How can a small helical protein cover a greasy patch of β-sheet while also satisfying the acidic side chains at its edge? That is the problem posed by this target, a putative structural protein from a viral metagenome. Every structure and binding effect described here is predicted by computation, and none has been measured at the bench.

Target sequence: MAGGNLIQVQVIEDGDRNTVIKWLLIGDNKAGDETDTIVFDASEYKTASLDNKLYKIQFMTDGVSAILNWHADTNIPLFSLPGNQAGSMSFYDFMGIVNNTGSGKTGDILITTNNLNDGDSIVLILYVKERSVPLHR

Starting 70-residue minibinder: SKEEDEQIARKAMDAVKFLQQQKKSGFPKFILKAEVEAKLEYYERAAKKIDNELLKEAVEKLKELLKELQ

The target's nonpolar surface includes L24, I26, M60, V123 and I125, with D28, D62, D118 and D120 alongside. The binder meets it with its first two helices and the loop between them. Each mutant is made from and compared with the working design, the best one so far. Substitutions are always in the binder, and the residues they contact are the target's.

Q: What does F18Y+E41T+Y42H+Y43N do?

A: In helix 1, F18 lies against target M60, T61, D62, N84 and Q85. In helix 2, E41 touches L6 and I26, Y42 covers I26, D28, D118 and G119, and Y43 grazes G119. The mutant is predicted to bind worse. Y18 and H42 gain hydrogen bonds, but T41 and N43 make no lasting contact and H42 leaves target D28. Thinner packing along helix 2 may outweigh the gains.

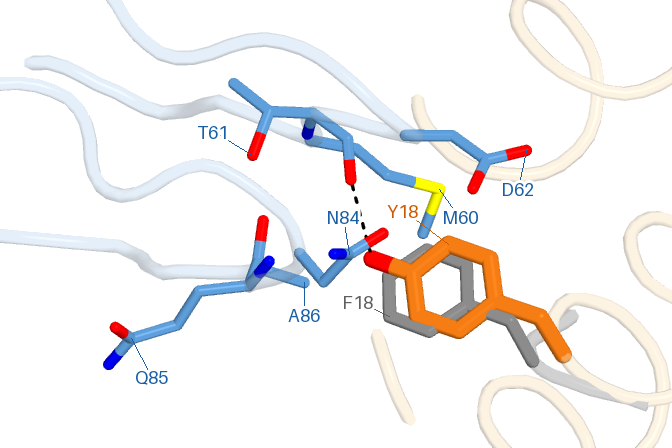
F18Y near target M60, T61 and Q85, with the old side chain gray, the new one orange and target residues blue. The close-ups each come from a single predicted structure, whose polar contacts are dashed; some don't hold up in repeat predictions, and the text doesn't count them.

Q: How does F27D+Y42K fare?

A: Loop residue F27 rests on target M60, A86 and G87, while Y42 spans I26 and the neighboring acidic loops. The pair is predicted to be neutral and is not kept. D27 lets go of the target, K42 forms a salt bridge with D118, and binder I31 picks up M60 and V123, perhaps compensating for the missing rings.

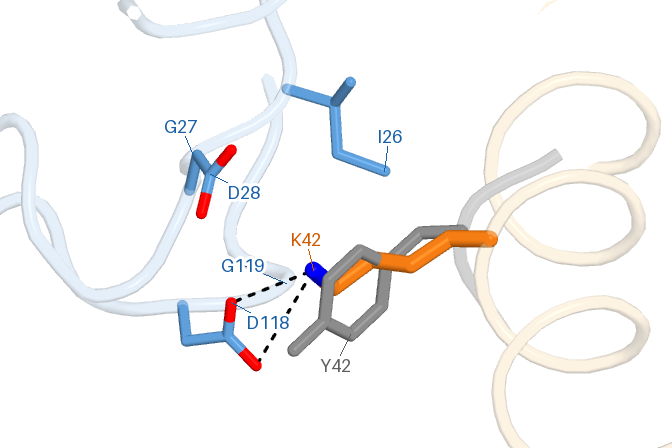
Y42K beside target I26, D28, D118 and G119.

Q: What about K39D+Y42E?

A: K39, in helix 2, pairs with target D62 and hydrogen-bonds to S121 and the G119 backbone, while Y42 touches D28 and D118. The modelled interaction gets much weaker, and the binder cannot be placed reliably. Two new carboxylates facing an acidic surface probably bring repulsion in place of a salt bridge.

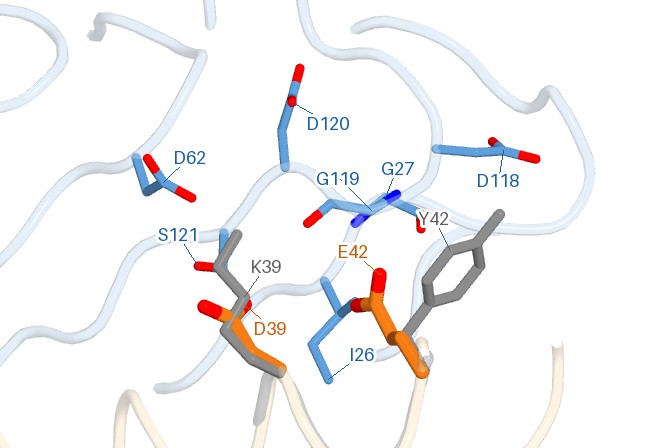
K39D+Y42E laid onto the working design's pose, near target D62, D118 and D120.

Q: What follows from L19Y?

A: L19, in helix 1, only brushes target M60. Tyrosine is predicted to be advantageous and joins the working design. Its ring settles against M60, and the likely benefit is fuller coverage of that methionine, whose sulfur-bearing side chain suits aromatic neighbors.

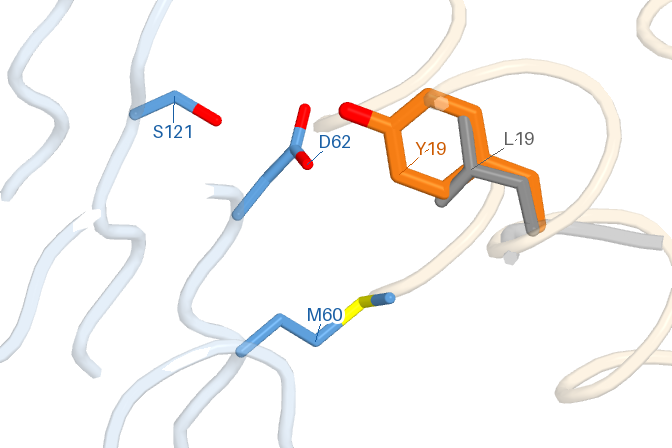
L19Y with target M60, D62 and S121.

Q: What difference does F18M+F27W+E35D+A38K make?

A: F18 lies on target M60, T61, D62, N84 and Q85, and F27 on M60, A86 and G87. In helix 2, E35 touches M60 and V123 and hydrogen-bonds to S121, while A38 rests on L24. The combination is predicted to be strongly deleterious and is discarded. No dependable model of the complex emerges, so the new contacts are unknown. Tryptophan or lysine might crowd the interface, methionine gives up a ring, and the shorter aspartate may miss S121, but no single substitution can be blamed.

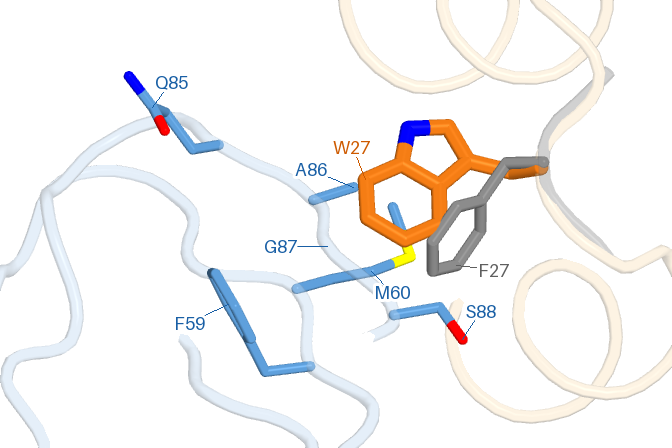
F27W laid onto the working design's pose, near target M60, A86 and G87.

Q: How does A15S+E41N compare?

A: A15, in helix 1, skims target D62, and E41 now just reaches Q8. The mutant is predicted to bind better, so both substitutions stay. S15 hydrogen-bonds to D62, as binder Y19 now does, while N41 has no stable partner. Hydroxyls around the carboxylate plausibly help, though removing the glutamate's charge could also contribute.

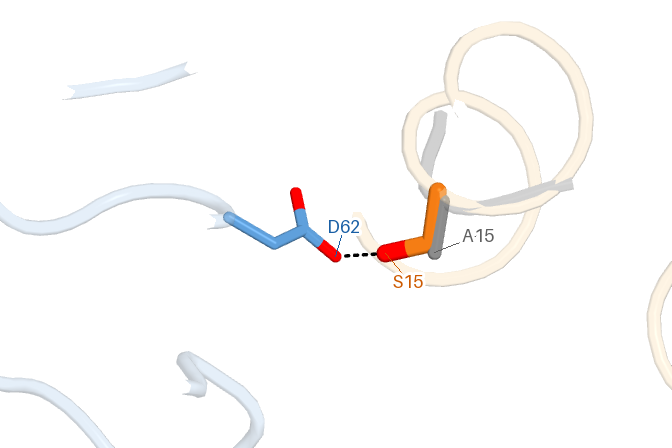
A15S next to target D62.

Q: What happens with K11Q+Y42Q?

A: K11, in helix 1, touches target G119 and forms a salt bridge with D120, and Y42 lies on I26, D28 and G119. The change is predicted to be severely damaging, leaving no trustworthy bound arrangement. The lost charge, the lost ring or both may be responsible.

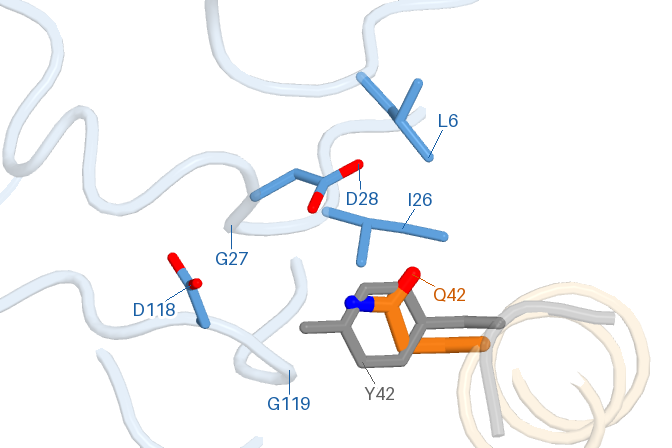
Y42Q among target I26, D28 and G119.

Q: And S15K+Y42F?

A: S15 donates a hydrogen bond to target D62, and Y42 sits on I26, D28 and G119. This pair is expected to hurt greatly, and the complex is too uncertain for contacts to be read. Lysine complements an aspartate in charge but may be too long for the space serine occupies. This mutant alone cannot separate that from the loss of the tyrosine hydroxyl.

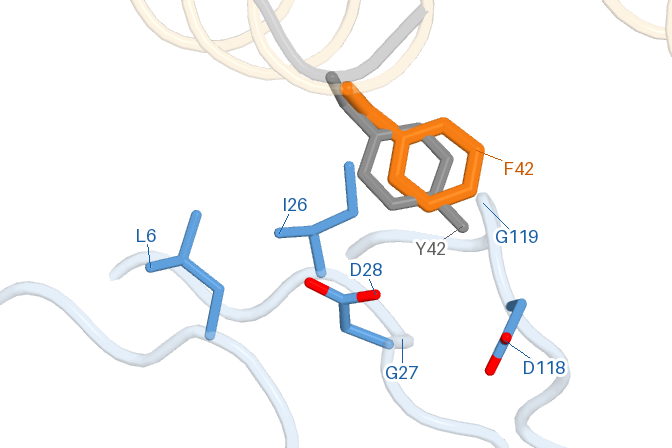
Y42F near target I26, D28 and G119.

Q: What comes of A34S+Y42F?

A: A34, in helix 2, grazes target K22, while Y42 covers I26, D28 and G119. The modelled interaction gets stronger, and both substitutions are carried forward. S34 hydrogen-bonds to K22, F42 preserves the ring's contacts, and binder R45 regains a salt bridge with target D28. The hydroxyl at 42 seems dispensable, making S15K the likelier cause of the previous result.

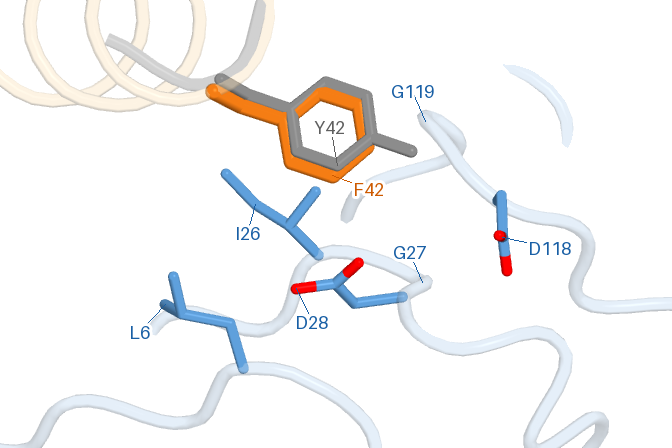
Y42F with target L6, I26, D28 and G119.

Q: What is the effect of A38L?

A: A38, in helix 2, hardly reaches target L24 and I26. Leucine is predicted to be deleterious and is set aside. It does pack against both residues, but binder E4 loses a salt bridge with target K30 and binder F18 slips off T61. The added bulk may shift the binder, although contacts are also gained elsewhere, so the cause is unclear.

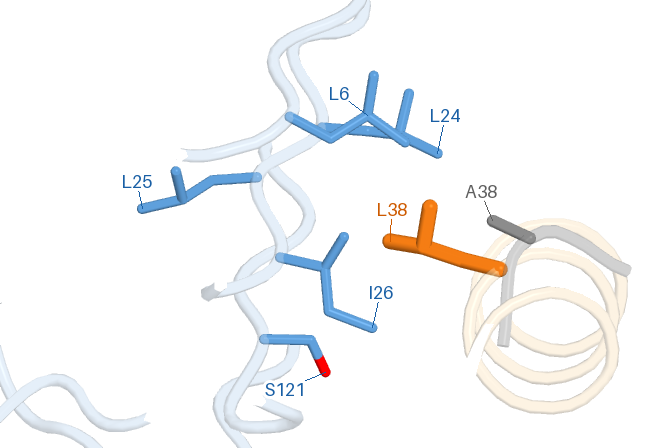
A38L facing target L24 and I26.

Q: What does F18Y do alone?

A: F18 now contacts target T61, D62, N84 and Q85. The substitution is predicted to be tolerated, with no clear gain, and the working design stands. Y18 reaches M60 and hydrogen-bonds to the backbone of T61 and Q85. Those bonds may only repay the cost of taking a hydroxyl out of water.

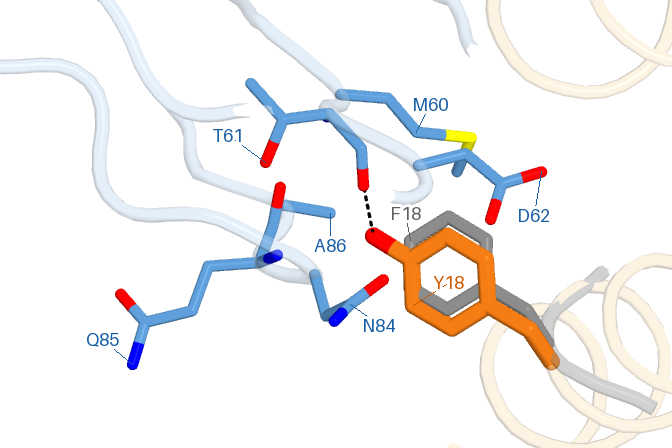
F18Y beside target M60, T61 and Q85.

Q: How about F18Y+I31V?

A: F18 has those same partners, and I31, in helix 2, lies against target Q58, V123 and I125. Predicted binding is about unchanged, and neither is adopted. Y18 repeats its backbone bonds, while the shorter V31 holds only Q58, suggesting that the isoleucine's other contacts are not essential here.

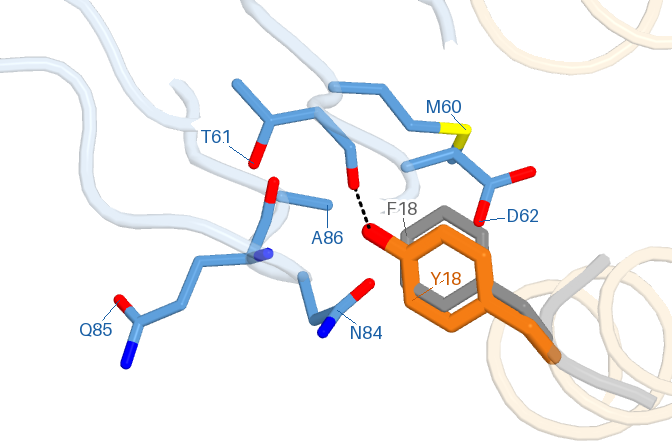
F18Y among target T61, D62, N84 and Q85.

Q: Where does E68Q lead?

A: E68 sits in helix 3, with no persistent target contact. The substitution is predicted to be neutral and is dropped. Q68 has no partner either, so this charge probably lies too far away to matter.

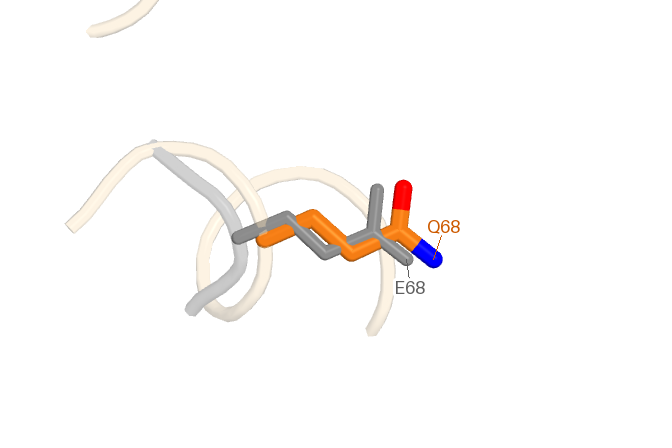
E68Q, with no target residue near enough to draw.

Q: What results from F18W+Q22N?

A: F18 meets target T61, D62, N84 and Q85, and Q22, a turn along helix 1, touches A86. The mutant is predicted to bind far worse. W18 bonds to the T61 backbone and N22 touches M60, but binder E35 leaves V123 and approaches the like-charged D62. The larger ring may unsettle the fit, though these contacts do not fully explain so large a loss.

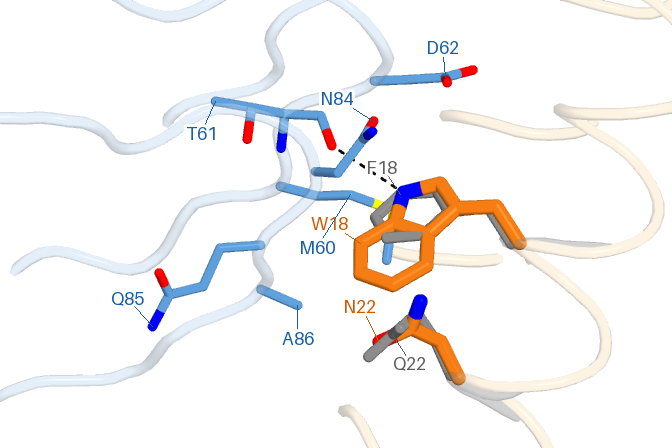
F18W+Q22N near target M60, T61, D62 and A86.

Q: How does F18Y+P28D+E35A+A38L turn out?

A: F18 lies on target T61, D62, N84 and Q85, and loop residue P28 brushes Q58. In helix 2, E35 contacts M60 and V123 and hydrogen-bonds to S121, while A38 skims L24 and I26. The combination is predicted to be beneficial and becomes the working design.

Y18 makes its backbone bonds, the binder's new D28 hydrogen-bonds to Q58, A35 keeps only a light touch, and L38 rests on I26. Since F18Y alone is predicted to be neutral and A38L alone to hurt, the gain likely depends on P28D, E35A or their interplay with the rest. Alanine removes an acid near target D62 and might also let the helix accommodate leucine.

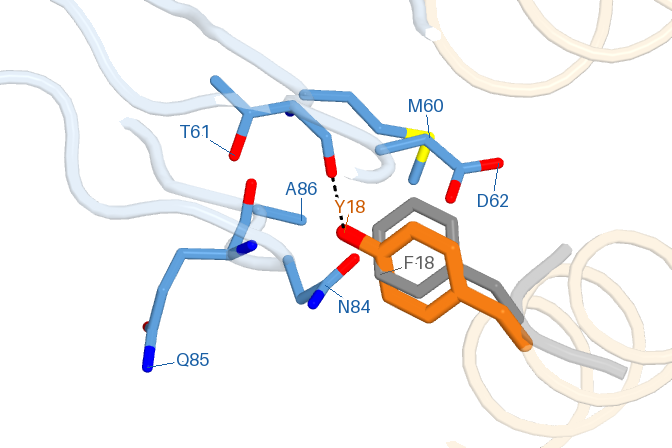
F18Y with target M60, T61, D62 and Q85.

Q: What does F27T+F30D bring?

A: F27 covers target M60, A86 and G87, and F30, in helix 2, touches I12, K22 and I125. The modelled interaction stays about as strong, and the working design is retained. T27 only grazes A86, but D30 forms a salt bridge with K22 and binder I31 moves onto F59 and M60, which may offset the lost aromatic packing.

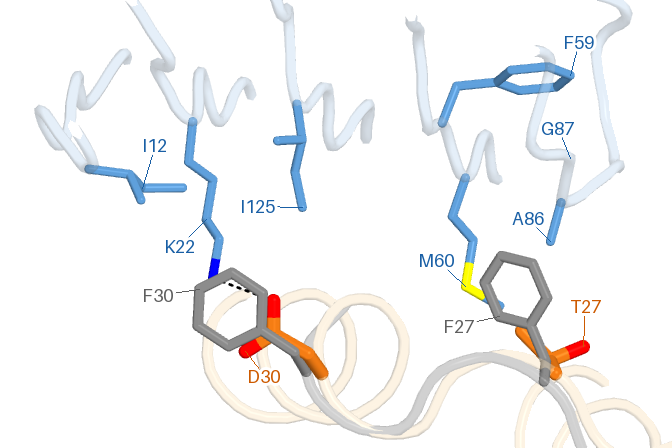
F27T+F30D near target I12, K22, M60 and A86.

The best design overall carries A15S+F18Y+L19Y+P28D+A34S+E35A+A38L+E41N+Y42F. It is predicted to bind far better than the starting design, with a confidently modelled interface.

Final sequence: SKEEDEQIARKAMDSVKYYQQQKKSGFDKFILKSAVELKLNFYERAAKKIDNELLKEAVEKLKELLKELQ

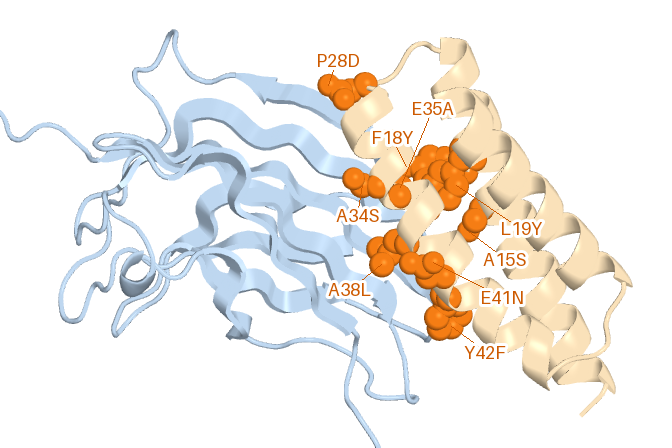
The whole final complex, with the target pale blue, the binder pale orange and side chains that differ from the start as orange spheres.

The predictions favor a binder that covers the target's nonpolar strands and offers hydrogen-bond donors and positive charges to the acids beside them. Binder S15, Y19 and K39 surround target D62, while binder K11 and R45 pair with target D120 and D28. Phenylalanine or tyrosine at binder position 18 and tyrosine at 19 suit the region around target M60, and phenylalanine at 42 suits target I26. Short polar side chains at binder 28 and 34, and alanine at 35 with leucine at 38, are favored within the combinations tried. The binder's rings at 27 and 30 appear replaceable when other contacts compensate.

The predictions argue against acids at binder 39 and 42, trading K11 and the ring at 42 for glutamines, and introducing leucine at 38 by itself. Lysine at 15 and tryptophan at 18 also look risky, though each is tried only alongside another substitution.